# A nanobody against a lambda repressor-like DNA-binding protein

The target is a lambda repressor-like DNA-binding protein, or possibly one domain of it: MQTLAEIIKEYRSEHNLSLREFSNLCGVSHTYIDKIEKNRDPRNGKAVEPTLDMLEKMSFGLNLTLKELLTKLGKIQPNTQQDDELLKKVNSKEDNEVNELINRLASLDSDDKNAIKKMIDNAYYKAVNTKKE

The starting binder is a nanobody (VHH): QVQLVEYGGGSVQAGGYLRLSCVASGSTFSNYSFGWYRQAPGKERELVASINNNGYKDYADSVKGRFTISRDNAKNTVYLQMNSLKPEDTAVYYCAAIDYYDPNERYWGQGTQVTVSS

A model of the two together, with the target as the first chain:
Amino acid sequence: MQTLAEIIKEYRSEHNLSLREFSNLCGVSHTYIDKIEKNRDPRNGKAVEPTLDMLEKMSFGLNLTLKELLTKLGKIQPNTQQDDELLKKVNSKEDNEVNELINRLASLDSDDKNAIKKMIDNAYYKAVNTKKE
Amino acid sequence: QVQLVEYGGGSVQAGGYLRLSCVASGSTFSNYSFGWYRQAPGKERELVASINNNGYKDYADSVKGRFTISRDNAKNTVYLQMNSLKPEDTAVYYCAAIDYYDPNERYWGQGTQVTVSS
Repeated sequence: MQTLAEIIKEYRSEHNLSLREFSNLCGVSHTYIDKIEKNRDPRNGKAVEPTLDMLEKMSFGLNLTLKELLTKLGKIQPNTQQDDELLKKVNSKEDNEVNELINRLASLDSDDKNAIKKMIDNAYYKAVNTKKE
Repeated sequence: QVQLVEYGGGSVQAGGYLRLSCVASGSTFSNYSFGWYRQAPGKERELVASINNNGYKDYADSVKGRFTISRDNAKNTVYLQMNSLKPEDTAVYYCAAIDYYDPNERYWGQGTQVTVSS
């Protein structure tokens, strides 16, 4: 389990991203990200707590899904044996159209595959946000 | 790998304006965040303005209200409109791109000179 500050600092260091560059990738002000990075120490007062919308924007800049970010933060349990068993059960119900698309993706070269993955991720985030409304 | 070419540099008098262009080729334009950087002689390169792949913009305090960054995805081009230019804005201006999905590498243009005389 990591703090959001630790996750952001590690990502920026690994990728040689300045505070402003990372904030731009997220689409969030660099002042807000700076506040998040500095607010890692426990206090008796209220800490900075990002909204779910802000966590989603930060997950985009971290190249993570929102679920992966929440798992790293300890807000939800990781995708485990239970989740894997549920996914196997859903897949065995034979969504043949989805399975066929997966097979077609597997046959693409790396450049085309990466481009389509980015498109799928963007569409998925739109769908998740629309359902919450 | 994206390739970047800057256009529009030149000499102007203080209070003038210039518009810089950065034309990108060789990769998918929409997957990149772009920035304009500048470097004056004897100084470190500094970020002046940035625009992400969703259109979010940021500016250095020294240029806020005078400079405007924009992007045209149809033309694979990033612009920097520079108004109310000052001699302190004299520098080589560089366009840079960061791939959202592989931000370890920065891609740089060759730079274009902007000279603002009194």

The site centers on a target helix carrying R20, E21 and N24. The binder meets it with framework residues and all three complementarity-determining regions (CDRs), while CDR3 also reaches target H15, N16, L17, F60 and K118.

All structures and binding effects here are computed predictions, not experimental findings. Numbering runs sequentially along each chain, without an antibody scheme, and residues belong to the binder unless marked as the target's. Each design is built on and compared with the running best, initially the starting nanobody.

## The contact faces of the CDRs

With N52->F in CDR2, predicted affinity decreases. N52 rests against target N24 and hydrogen-bonds to its backbone. Phenylalanine is larger and its ring cannot make that bond, a plausible explanation, although the mutant cannot be placed reliably on the target.

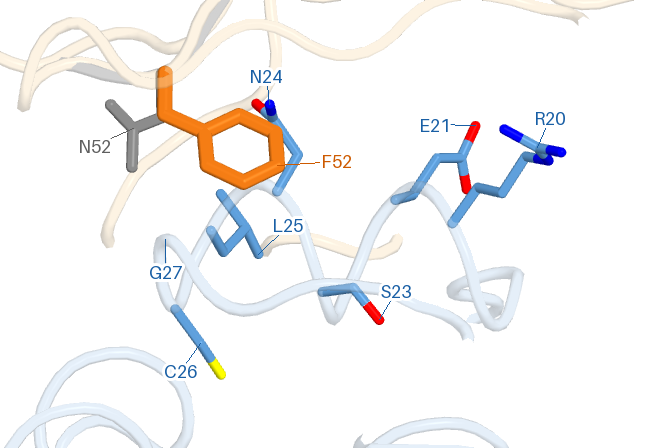
N52->F is overlaid on the earlier pose near target N24 and L25, with the old side chain gray, the new one orange and target residues blue. Only one of the repeated predictions is pictured each time, with dashes for its possible hydrogen bonds; only those that persist from model to model count as bonds in the text.

P103->W in CDR3 is predicted to impair binding. The proline lies against target H15 and L17, and the mutant has no dependable pose to compare. Tryptophan may be too bulky here, or the loop may need proline's rigidity.

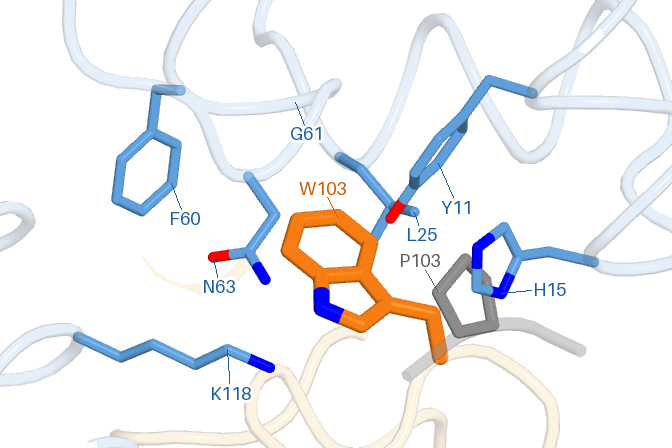
P103->W is shown near target Y11, H15 and L25.

For Y101->R + N104->S, the predicted effect is strongly positive, and this design becomes the running best. Y101 leans on target K118, whereas R101 only grazes target N63. Serine at 104 keeps the hydrogen bond to target H15 without asparagine's packing. These contacts do not explain so large a gain, and neither mutation can be credited alone.

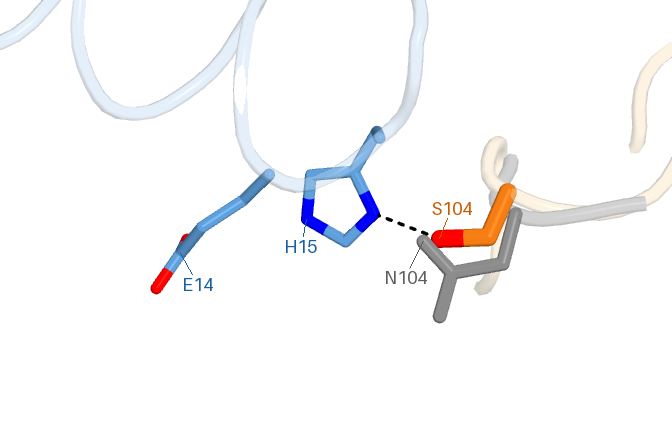
N104->S appears beside target E14 and H15.

S33->A + S50->M + D99->Y is predicted to improve binding, and all three mutations carry forward. Both serines give up side-chain hydrogen bonds to target N24. A33 just brushes target L25, while M50 lies across target E21, N24 and L25. The backbones of M50, N52 and Y56 now bond to target N24, and I98 loses its contact with target E21. Position 99 has no stable contact before or after. Broader packing by methionine may outweigh the lost serine bonds, but its share is not isolated.

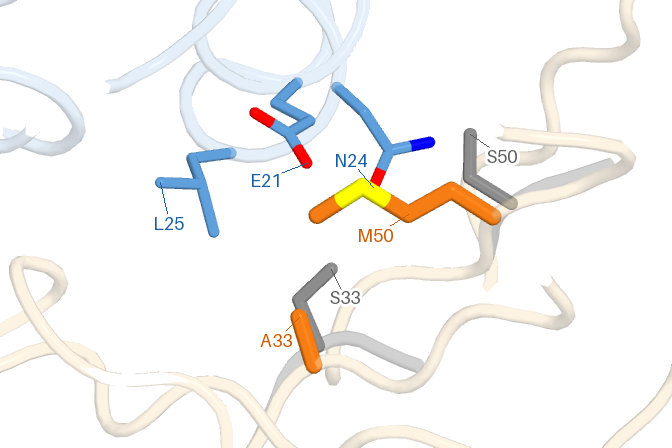
S50->M and S33->A are shown with target E21, N24 and L25.

## CDR3 and its CDR1 neighbor

With I98->V + R106->Q, predicted affinity decreases sharply. In the running best, I98 touches target L25, while R106 forms a salt bridge with target E21 and a hydrogen bond to the backbone of target N16. Neither replacement holds a contact. Both are shorter and glutamine is uncharged, so lost reach and lost charge may each contribute.

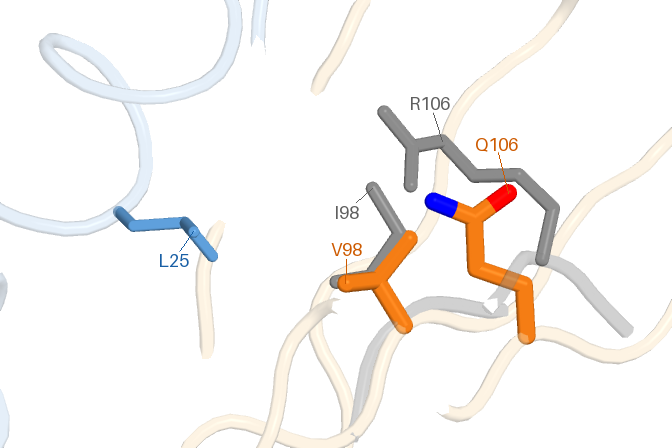
R106->Q and I98->V are shown with target L25, the old binder overlaid on the new pose.

Y100->I increases predicted affinity and joins the running best. The tyrosine's packing against target F60 gives way to a hydrogen bond from the I100 backbone to target N63. Elsewhere, I98 leaves target L25, and K64 comes close to the similarly charged target R20. Because the new bond uses the main chain, isoleucine probably helps indirectly, by changing how the loop settles.

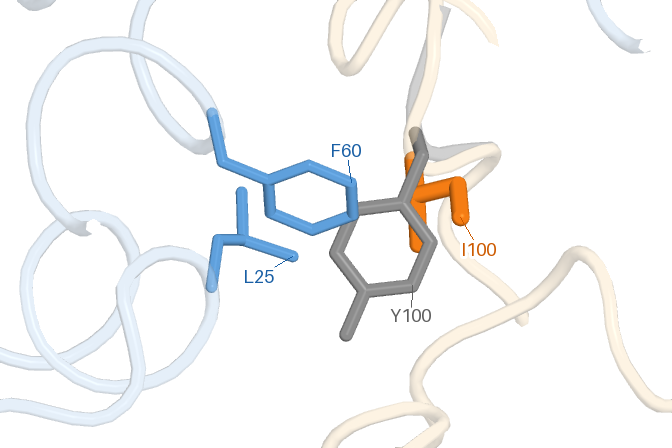
Y100->I is shown near target L25 and F60, the old binder overlaid on the new pose.

Y32->E in CDR1 has a negative predicted effect. Neither residue keeps a lasting contact with the target, so the contacts leave this result unexplained. The tyrosine may help support the binder's own loops.

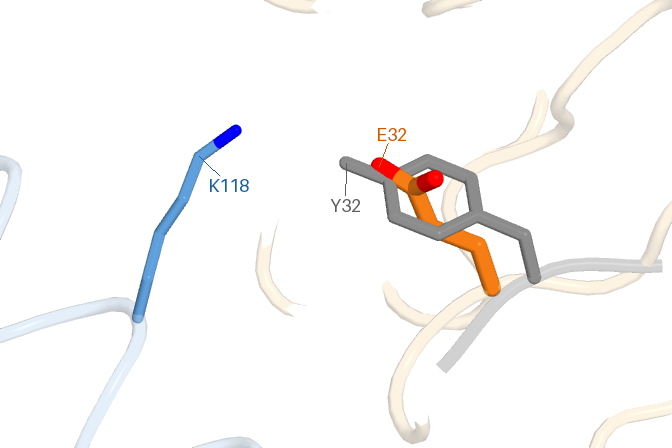
Y32->E appears with target K118.

## CDR2 along target R20 and N24

Y59->L leaves predicted affinity essentially unchanged, and the running best keeps its tyrosine. Position 59 hydrogen-bonds to target R20 through its backbone, which leucine supplies just as well.

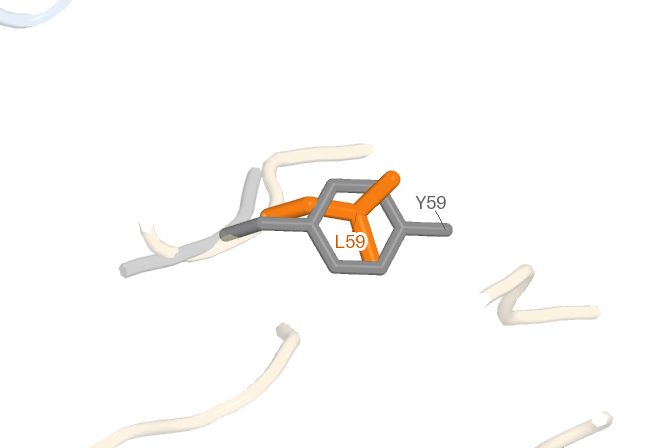
Y59->L is shown with no target residue close enough to draw.

I51->Q + D58->Q is predicted to impair binding. Position 51 only skims target N24 in either form. D58 has a salt bridge with target R20 and a hydrogen bond to target H30. Q58 keeps the latter and adds bonds to target S23 and the backbone of target N24, but merely rests against the arginine. Neutral bonds may not repay the lost charge pair, though a polar residue at 51 could also disturb the binder's fold.

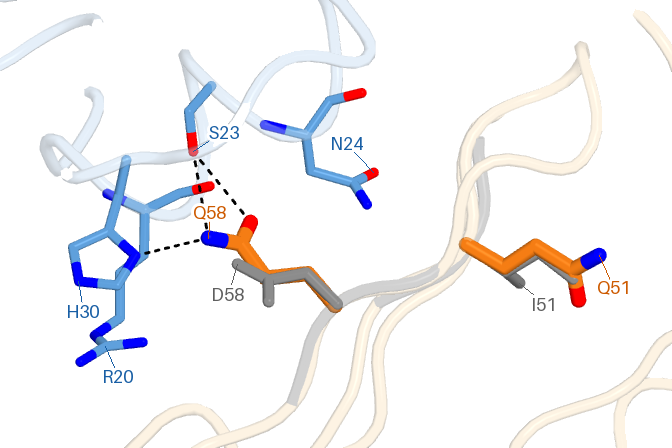
D58->Q and I51->Q are shown with target R20, S23, N24 and H30, the old binder overlaid on the new pose.

For Y59->Q, the predicted effect is about neutral, and the mutation is not kept. The backbone bond to target R20 persists, while K64 no longer sits near that arginine. Aromatic, aliphatic and polar residues fare alike at 59, suggesting that its side chain matters little.

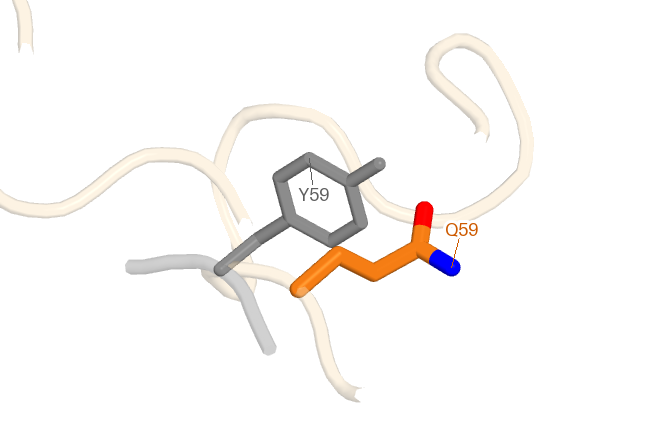
Y59->Q is shown with no target residue in drawing range.

With N52->Q + Y107->V, predicted affinity decreases greatly. The longer Q52 bonds to the backbone of target L25 instead of that of target N24, and V107 loses the tyrosine's faint contact with target K118. The pose shifts, bringing I100 against target F60. Glutamine's extra methylene may push CDR2 out of register, but the CDR3 mutation could also be responsible.

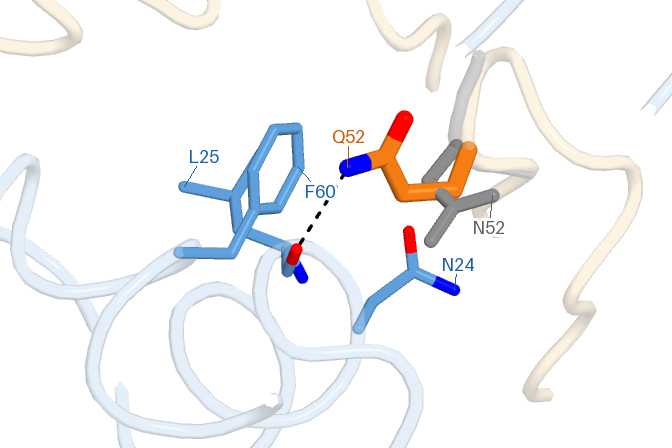
N52->Q is shown near target N24, L25 and F60, the old binder overlaid on the new pose.

## The surface around target H15, E21 and L25

Y32->I + S104->L has a negative predicted effect. Position 32 still makes no stable contact, while L104 trades serine's hydrogen bond for packing against target H15 and L17. The binder shifts: P103 lifts off target Y11 and H15, and I100 exchanges its bond to target N63 for contact with target L25 and F60. The new hydrophobic contacts seem to displace more useful ones.

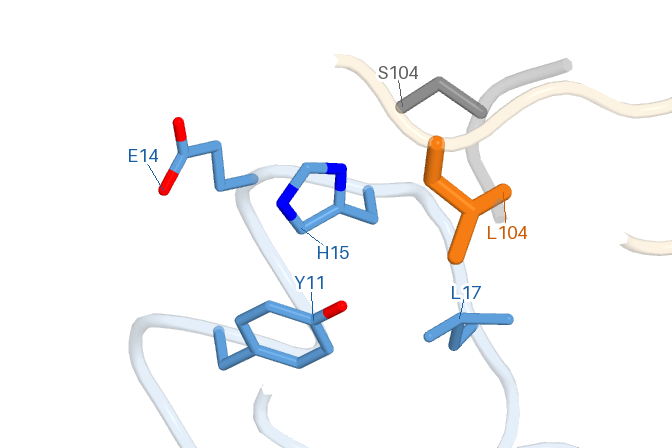
S104->L appears among target Y11, E14, H15 and L17.

M50->R + R106->K is predicted to impair binding severely. No reliable pose emerges, so only the old contacts offer clues. Arginine brings a charge to where M50 spans target E21, N24 and L25. Lysine keeps the charge at 106, but may be unable to reach both target E21 and the backbone of target N16.

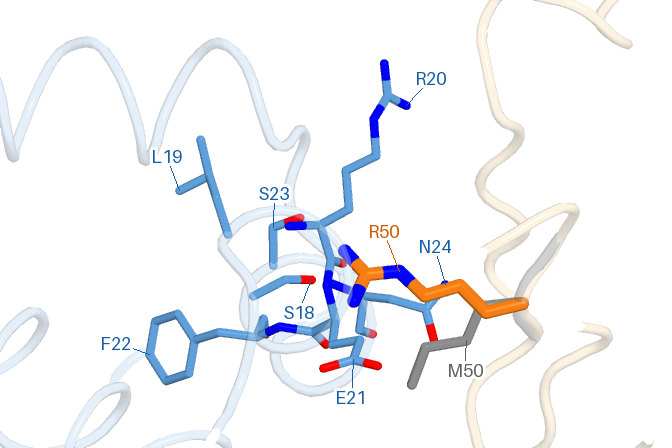
M50->R is overlaid on the earlier pose near target R20, E21 and N24.

For I51->L + D58->E + I100->F, the predicted effect is strongly negative. L51 remains at the edge of target N24. E58 preserves the links to target R20 and H30 and adds packing on target N24. F100 loses the backbone bond to target N63, only grazing it and target Y11. That is the clearest loss, although the other mutations may carry hidden costs.

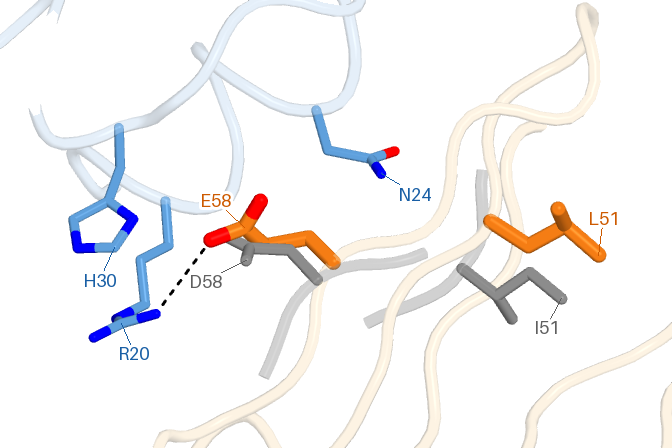
D58->E and I51->L are shown with target R20, N24 and H30.

With A33->Q + I100->L, predicted affinity decreases steeply. Q33 makes new hydrogen bonds to target N24 and the backbones of target E21 and L25, and L47 and I98 gain packing. However, M50 loses its backbone bond to target N24 and its contact with target L25, while L100 lacks the bond to target N63. Glutamine may crowd methionine, and leucine may shape the loop differently from the beta-branched isoleucine.

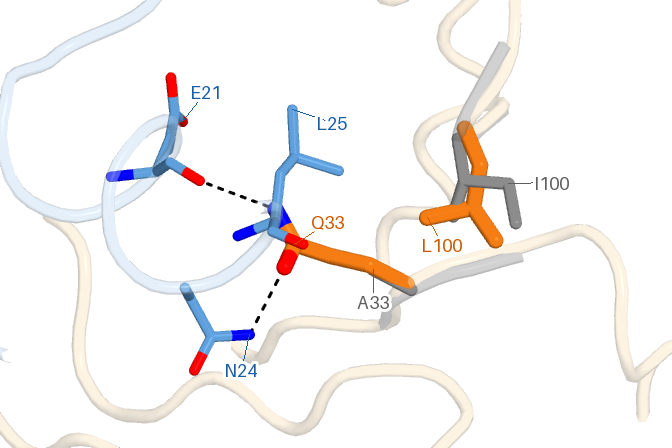
A33->Q and I100->L are shown with target E21, N24 and L25, the old binder overlaid on the new pose.

M50->R + P103->W is predicted to impair binding greatly, and the complex cannot be modelled with confidence. In the running best, P103 nestles among target Y11, H15, L17 and L25, and M50 also touches target L25. Both mutations plausibly disrupt this packing, in line with the earlier result for tryptophan alone.

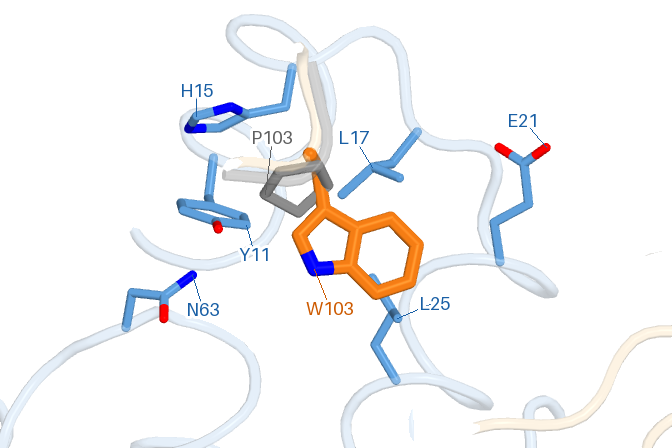
P103->W is overlaid on the earlier pose among target Y11, H15, L17 and L25.

R101->A + S104->A + R106->P has a large negative predicted effect. By now R101 lies against target Y125 and bonds to target N63 through its backbone; alanine keeps only the bond. A104 cannot hydrogen-bond to target H15 as serine does, and P106 loses target N16 and E21. The pose shifts, with I100 releasing target N63 and I98 regaining target L25. The losses probably add up across CDR3.

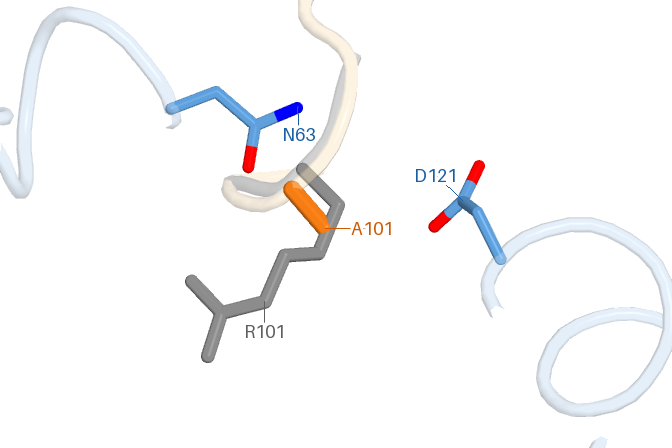
R101->A is shown near target N63 and D121, the old binder overlaid on the new pose.

With R106->Y, predicted affinity decreases. Tyrosine hydrogen-bonds to target E21, but makes neither the salt bridge nor the bond to the backbone of target N16. This single mutation suggests that arginine's combination of charge and hydrogen-bond donors matters here.

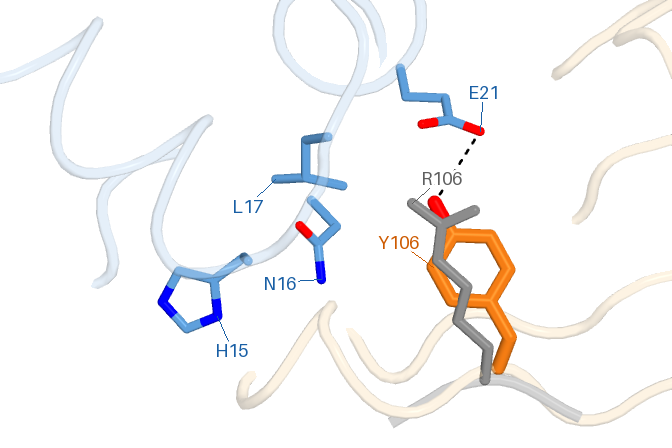
R106->Y appears with target H15, N16, L17 and E21.

## The whole interface

The overall best design carries S33->A + S50->M + D99->Y + Y100->I + Y101->R + N104->S. Its predicted binding is far better than the starting nanobody's, and its interface is modelled with moderate confidence. In this complex, Y99 rests on target K118, E105 forms a salt bridge with that lysine, and D61 pairs with target R20.

Its sequence is: QVQLVEYGGGSVQAGGYLRLSCVASGSTFSNYAFGWYRQAPGKERELVAMINNNGYKDYADSVKGRFTISRDNAKNTVYLQMNSLKPEDTAVYYCAAIYIRDPSERYWGQGTQVTVSS

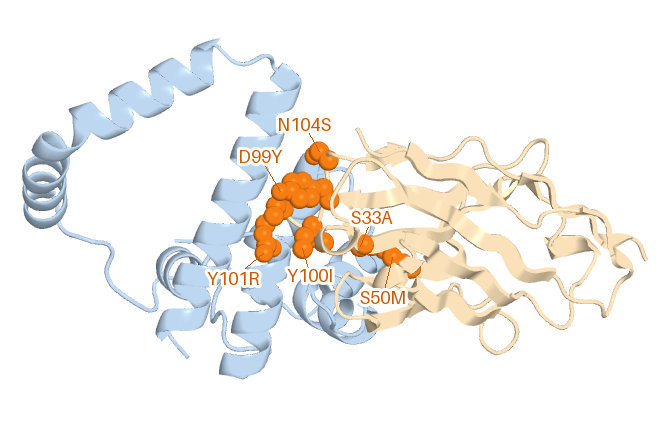
The final complex shows the target in pale blue, the binder in pale orange and side chains that differ from the start as orange spheres.

The predictions favor a binder that matches the charges on the target helix, with D58 facing target R20 and R106 facing target E21, which Y37 also hydrogen-bonds. Around target N24 and L25, they favor a short amide at 52 and a flexible, nonpolar methionine at 50 beside a small residue at 33, with Y56 covering the adjoining target loop. In CDR3, they favor I100 and R101 presenting their backbones to target N63, a compact P103, and a small hydrogen-bonding residue at 104. Single mutations support the choices at 52, 100, 103 and 106, whereas those at 33, 50, 58, 101 and 104 rest on combined changes.

Position 59 tolerates both substitutions tried. The predictions disfavor large aromatics at 52 or 103, glutamate at 32, and designs that give up the salt bridges at 58 or 106. They also disfavor larger side chains that win contacts of their own while neighboring residues lose theirs.